# Designing an antibody Fv against an acyl carrier protein

A serine at the head of a helix marks this site on our target, an acyl carrier protein from Bacteroidota. Our binder is an antibody Fv. Every complex here is a model, and every binding outcome is a prediction drawn from it, with nothing measured.

Target: MEDKFLSLFREQFMETDIAAINHNTEFRTIGEWSSLLALCVIAMVDENYGVKLSDVDMKSCTRVADIYSIVSSRS

Starting design: VH: DVQLQESGPGLVKPSQSLSLTCTVTGYSITGRDLLNWIRQFPGNELEWMGYIIGKRVTSYNPSLKSRISITRDTSKNQFFLQLNPVTTEDTATYYCARSDLSPDSLDYWGQGTLVTVSA VL: DIKMTQSPSLMSASPGEKVTMTCSASSSNGYLYWYQQKPRSSPKPWIYLISNLVSGVPARFSGSGSGTSYSLTISSMEAEDAATYYCQQFNFEIMTFGAGTKLEIK

Binder residues carry the prefix VH or VL and are numbered sequentially along each chain, with no antibody numbering scheme. Residues without a prefix are the target's.

That serine is Ser35. Its helix continues through a largely nonpolar stretch, Leu36, Leu39, Cys40 and Ala43, to the acidic Asp46 and Glu47. At the start, CDR-L3 and CDR-H3 cover the head of the helix, while CDR-H2 lies farther along, where VH Arg56 forms a salt bridge with Asp46. From CDR-H1, VH Arg32 hydrogen-bonds to the backbone of Gln12. Each step is built on the best design so far and compared with it.

1. Is VH G31S + L101A a gain or a loss for predicted binding? Seemingly a wash. In CDR-H3, VH Leu101 packs against Leu36 and Cys40, and the shorter alanine keeps only Leu36. The new serine in CDR-H1 grazes Cys40, where glycine had no steady contact. These small differences may offset each other, and we keep the starting design.

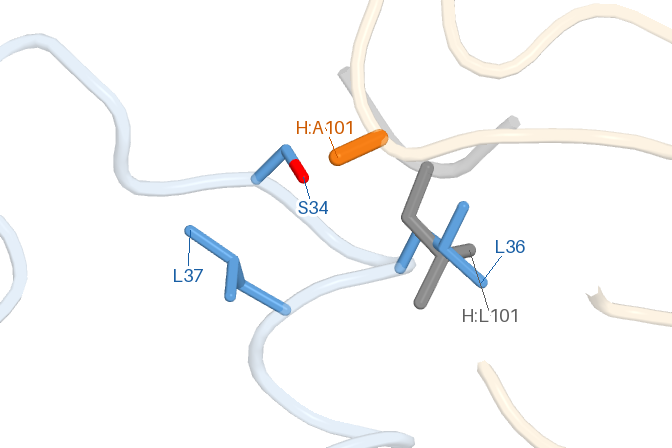
VH L101A near Ser34, Leu36 and Leu37, with the old binder laid onto the new pose, the old side chain in gray, the new in orange and target residues in blue. Here and below, any dashes link polar atoms that lie close in one sampled model; the text goes by what most predictions agree on, which may be fewer bonds.

2. Does VL Y31E + F92L sacrifice binding strength? No, predicted strength improves greatly. In CDR-L1, VL Tyr31 only brushes Ser34, whereas glutamate hydrogen-bonds to both the backbone and side chain of Ser35. A carboxylate suits the start of a helix, where backbone NH groups lack partners. In CDR-L3, VL Phe92 lies against Ser35 and Leu36; leucine gives up Leu36 but reaches Ala38, Leu39 and Asp55. This step cannot divide the credit, and both changes carry forward.

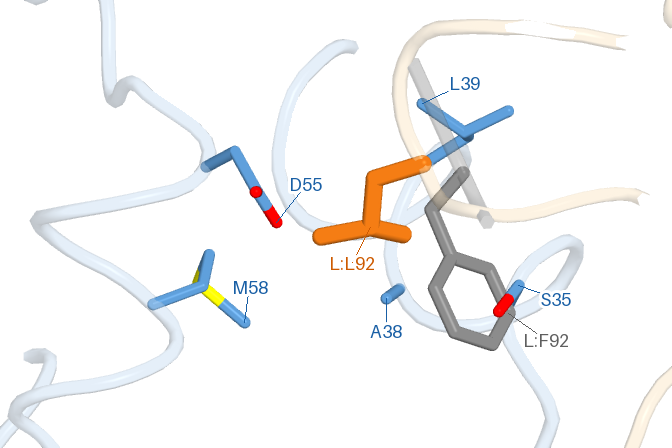
VL F92L with Ser35, Ala38, Leu39, Asp55 and Met58, the old binder laid onto the new pose.

3. True or false: VH I53L + G54N would cost the binder some of its binding. True, and the predicted loss is large. VH Ile53 in CDR-H2 now covers Leu39, Cys40 and Ala43, but leucine misses Ala43. Asparagine merely skims Ala43, as glycine did. Farther off, VL Glu31 loses its bond to the Ser35 backbone, suggesting that the altered loop shifts the whole fit. We drop the pair.

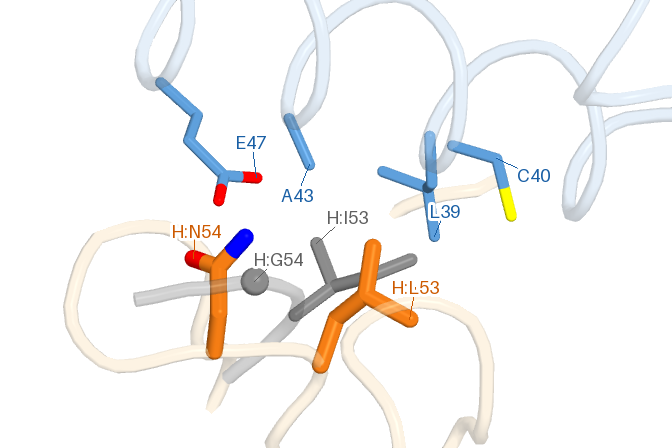
VH I53L + G54N beside Leu39, Cys40, Ala43 and Glu47.

4. Would we expect VH D100S + L101P to bind less well than the best design so far? No, we would expect better binding. VH Leu101 at this point touches only Cys40, while proline rests on both Leu36 and Cys40 and may stiffen CDR-H3. VH Ser100 hardly meets Leu36, like the aspartate before it, but removes a charge near a nonpolar surface. Either could help, and we keep both.

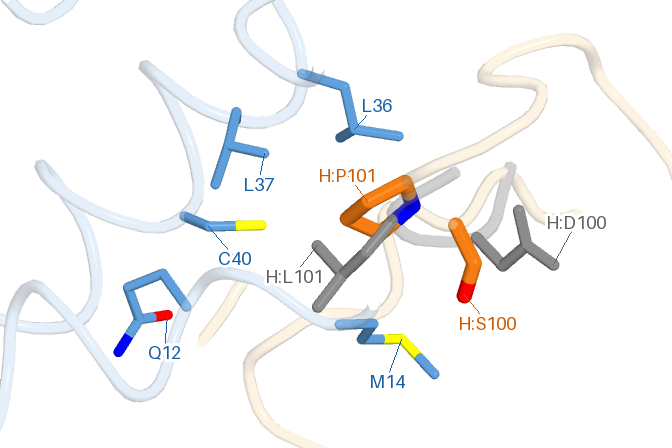
VH D100S + L101P with Gln12, Met14, Leu36, Leu37 and Cys40.

5. Would VH L34E + Y51K be worth adopting? No, predicted binding declines steeply. VH Leu34 in CDR-H1 packs against Leu36 and Leu39, and VH Tyr51 in CDR-H2 against Leu39. The variant cannot be placed reliably on the target, so we have no new contacts to read. Burying charges against leucines is a plausible cause.

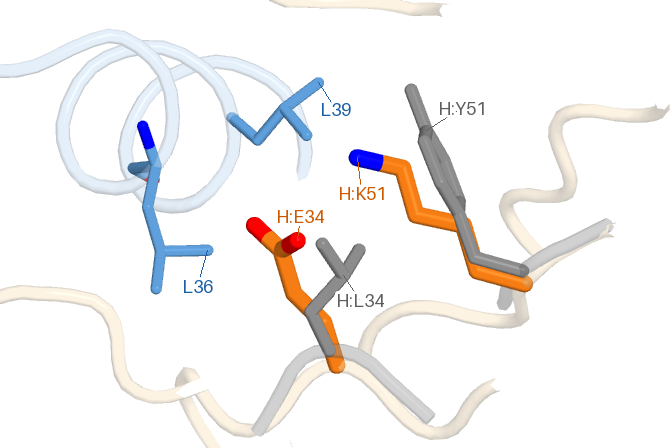
VH L34E + Y51K near Leu36 and Leu39, the variant laid onto the earlier design's pose.

6. Do you count VL F90M as a gain or a loss? In the prediction, a gain. VL Phe90 in CDR-L3 touches Ser35, Leu36 and Leu39, yet methionine retains only Ser35. The contacts do not explain the improvement, though a flexible side chain may fit here more easily than a rigid ring. The methionine stays.

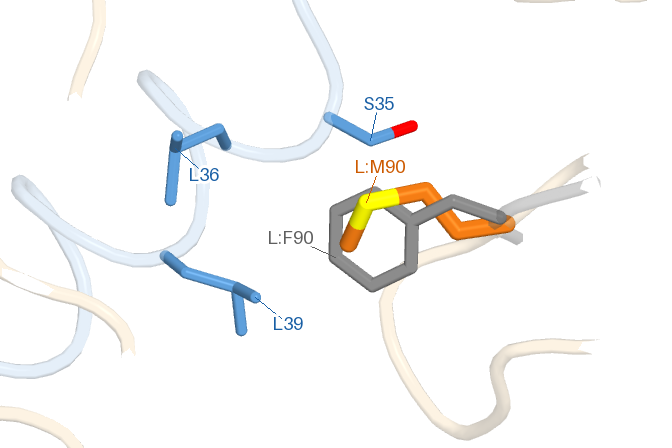
VL F90M beside Ser35, Leu36 and Leu39.

7. Does VH I53V + S102I give up binding strength? Yes, a great deal of it in the model. Valine, one carbon shorter than VH Ile53, holds Ala43 but loses Leu39 and Cys40. In CDR-H3, VH Ile102 adds Met14 to the Glu15 contact that serine made. That addition apparently cannot make up for thinner packing on the helix, and neither change stays.

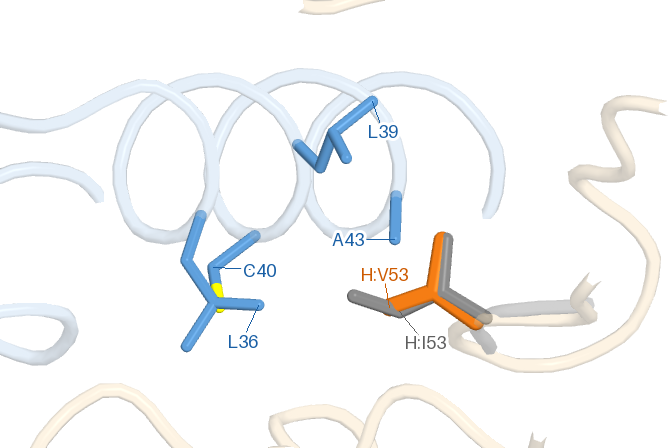
VH I53V with Leu36, Leu39, Cys40 and Ala43.

8. True or false: VH S100V + D104V would weaken binding. True, the prediction is weaker. VH Asp104 in CDR-H3 now hydrogen-bonds to Ser34 and leans on Leu36; valine makes no steady contact. VH Val100 is as marginal to Leu36 as serine was. The lost polar contact may be the cost, and we set the pair aside.

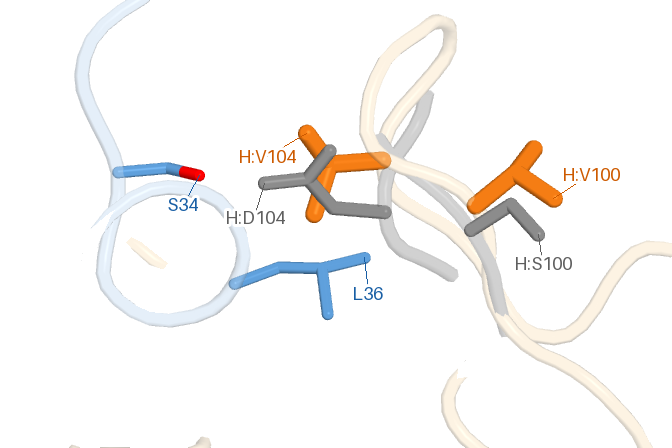
VH S100V + D104V near Ser34 and Leu36.

9. Would you anticipate poorer binding from VH V57L + VL E93T? No, comparable binding is predicted. Like VH Val57, leucine in CDR-H2 covers Ile42 and Ala43, but it loses Asp46. Threonine in CDR-L3 removes the negative charge of VL Glu93 from beside Asp55, without making a steady contact itself. Relieved repulsion may balance lost packing, and the best design so far stands.

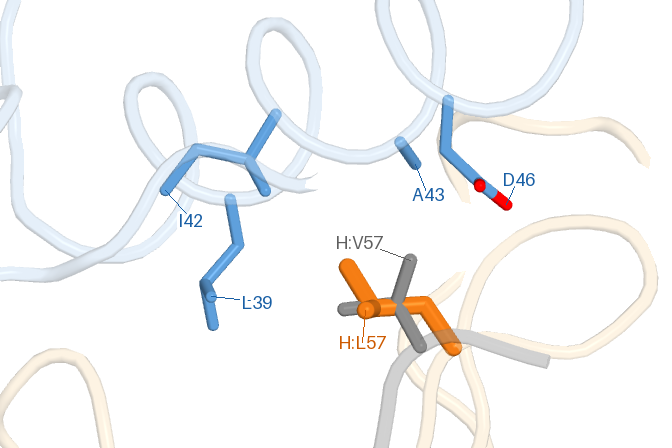
VH V57L with Leu39, Ile42, Ala43 and Asp46.

10. If we adopted VH Y51R + VL E31S, would it be worth keeping? No, modelled binding falls sharply. Arginine scarcely reaches Leu39, on which the ring of VH Tyr51 rests. Serine appears too short to replace VL Glu31, and the hydrogen bonds to Ser35 vanish. VH Pro101 also slips off Leu37 and Cys40. Either change could be responsible.

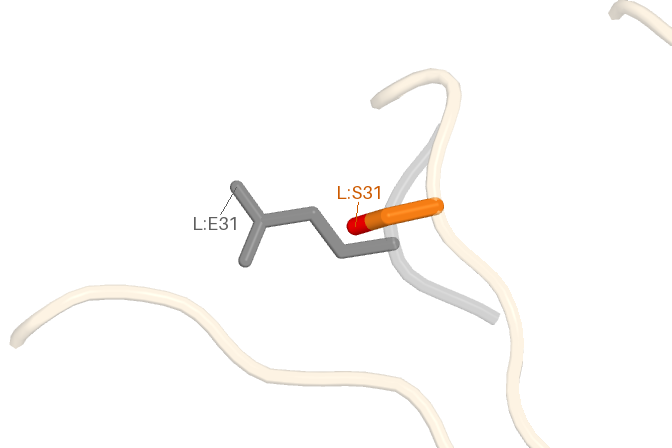
VL E31S, with the old binder laid onto the new pose and no target residue close enough to draw.

11. Which way does VH I53N go, gain or loss? A large predicted loss. Asparagine is close to isoleucine in size, but offers a polar amide to the nonpolar patch of Leu39, Cys40 and Ala43. No dependable pose emerges. Because this change comes alone, it argues directly that the patch needs a hydrophobic partner.

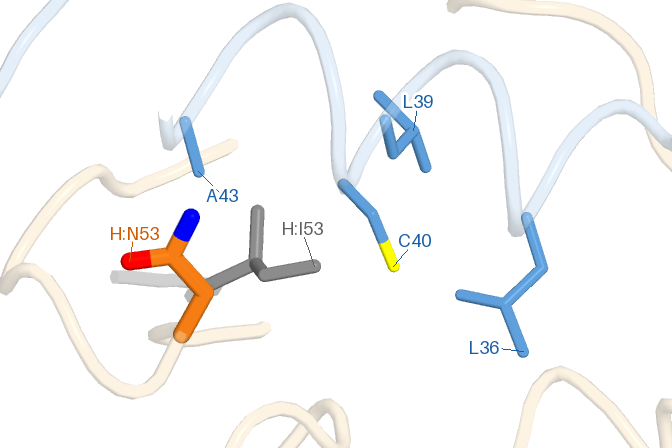
VH I53N near Leu36, Leu39, Cys40 and Ala43, the variant laid onto the earlier design's pose.

12. Is strength sacrificed with VH S99V + VL E31Q? Yes, predicted binding drops. Glutamine keeps the hydrogen bond from VL Glu31 to the Ser35 side chain but loses the one to the backbone, perhaps because a neutral amide caps the helix less well. In CDR-H3, VH Val99 just brushes Leu36, as serine did, while VH Asp104 loses Ser34 and Leu36. We keep neither change.

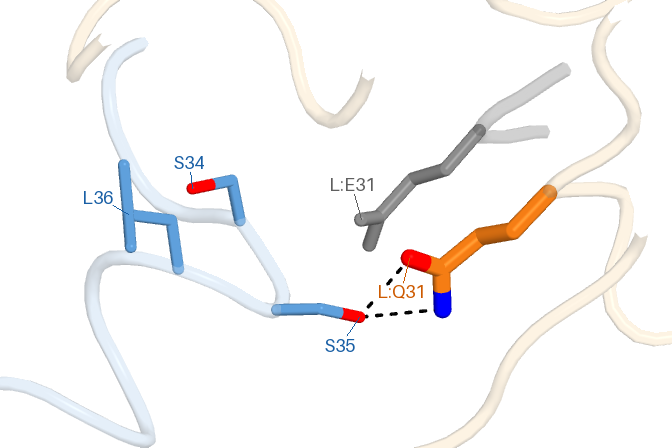
VL E31Q beside Ser34, Ser35 and Leu36.

13. True or false: VL E31Y would cost binding. True, and heavily so in the model. The restored tyrosine packs against Ser34 and Ser35 but makes neither of glutamate's hydrogen bonds. This lone reversal shows that VL Glu31 matters in its own right, most likely through those bonds. The glutamate remains.

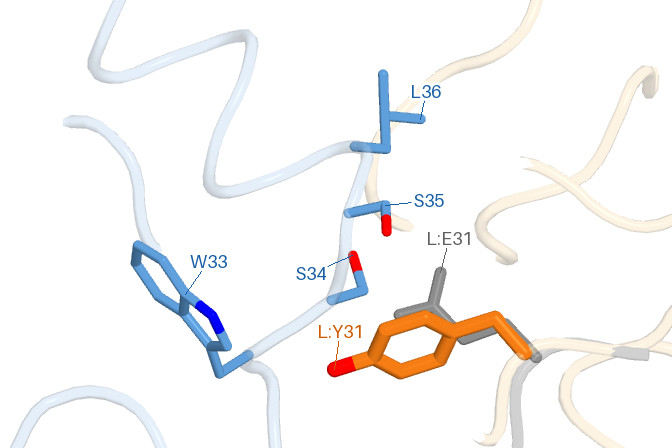
VL E31Y with Trp33, Ser34, Ser35 and Leu36.

14. Should we expect VH R32T + VL L92W to bind less well? Yes, much weaker binding is expected. Threonine keeps Cys40 but loses the reach of VH Arg32 to Met14 and the Gln12 backbone. Tryptophan gives up the Leu39 contact of VL Leu92, while adding Ile42, Met58 and a backbone hydrogen bond to Ser35. A broader footprint does not rescue the pair, though we cannot say which change does the harm.

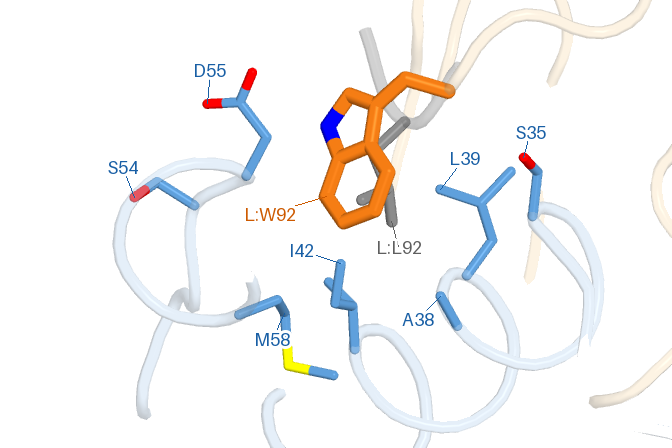
VL L92W among Ser35, Ala38, Leu39, Ile42, Ser54, Asp55 and Met58.

15. Would VH I53N + D104T earn its place? No, predicted binding declines badly. The changes remove the isoleucine from the nonpolar patch and the aspartate from Ser34, and the model finds no trustworthy pose. VH I53N does this by itself, so we learn little about the threonine.

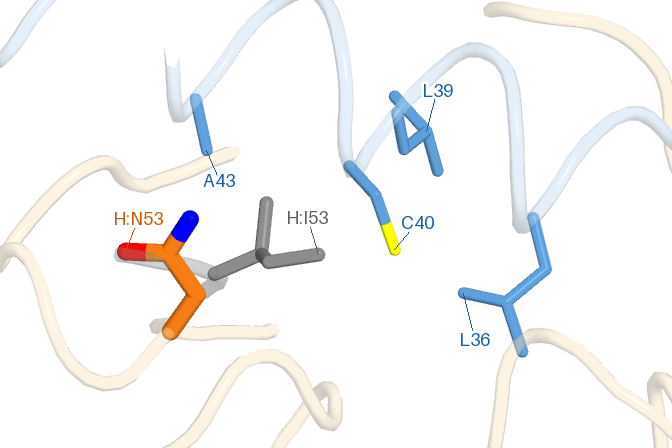
VH I53N by Leu36, Leu39, Cys40 and Ala43, the variant laid onto the earlier design's pose.

16. Is VH D107E + VL N91G a gain or a loss, in your view? A predicted gain. VH Glu107 in CDR-H3 has no steady contact, nor did the aspartate, and glycine in CDR-L3 gives up asparagine's faint touch on Ser35. The effect looks indirect, perhaps through loops resettling: VL Met90 gains Leu36, VL Leu92 gains Met58 and VH Pro103 meets Glu15. VH Asp104 loses Ser34 and Leu36, so those contacts seem dispensable in this setting. Both changes are kept.

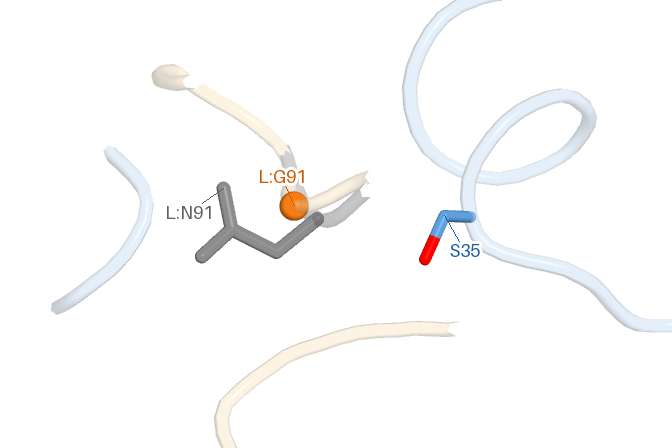
VL N91G beside Ser35.

The best design overall carries VH D100S + L101P + D107E and VL Y31E + F90M + N91G + F92L. It has a confidently modelled interface and is predicted to bind far better than the start.

Final design: VH: DVQLQESGPGLVKPSQSLSLTCTVTGYSITGRDLLNWIRQFPGNELEWMGYIIGKRVTSYNPSLKSRISITRDTSKNQFFLQLNPVTTEDTATYYCARSSPSPDSLEYWGQGTLVTVSA VL: DIKMTQSPSLMSASPGEKVTMTCSASSSNGELYWYQQKPRSSPKPWIYLISNLVSGVPARFSGSGSGTSYSLTISSMEAEDAATYYCQQMGLEIMTFGAGTKLEIK

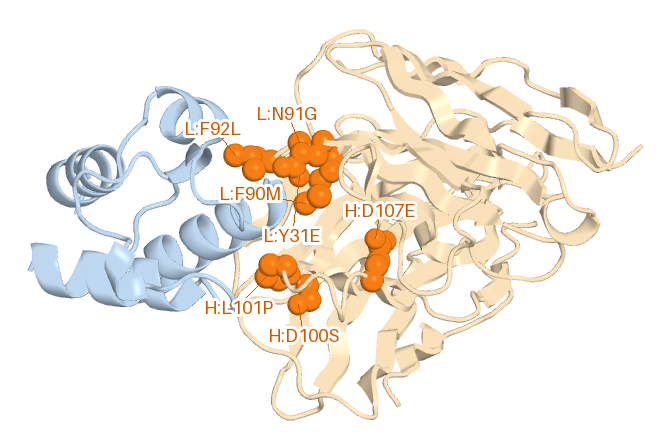
The whole final complex, with the target in pale blue, the binder in pale orange and side chains that differ from the start as orange spheres.

What, then, does this target want? The predictions favor a carboxylate at the head of the helix and well-fitted nonpolar side chains along its face. The clearest cases are VL Glu31, hydrogen-bonded to Ser35, and VH Ile53, spanning Leu39, Cys40 and Ala43. Around them, the favored design has hydrophobic VH Leu34 and aromatic VH Tyr51 on Leu39, compact VH Pro101 on Leu36 and Cys40, flexible VL Met90 by Ser35, and aliphatic VL Leu92 reaching from Ala38 to Met58. At the rim, it retains the long, positive VH Arg32 and VH Arg56 for the Gln12 backbone and Asp46, though neither is tested alone.

The predictions argue against polar or charged groups on the nonpolar face, and against tyrosine, serine or glutamine in place of VL Glu31. Even the close relatives of VH Ile53, leucine and valine, fare poorly in the pairs tried. Extra bulk is no guarantee either: on this helix, the models seem to reward fit over size.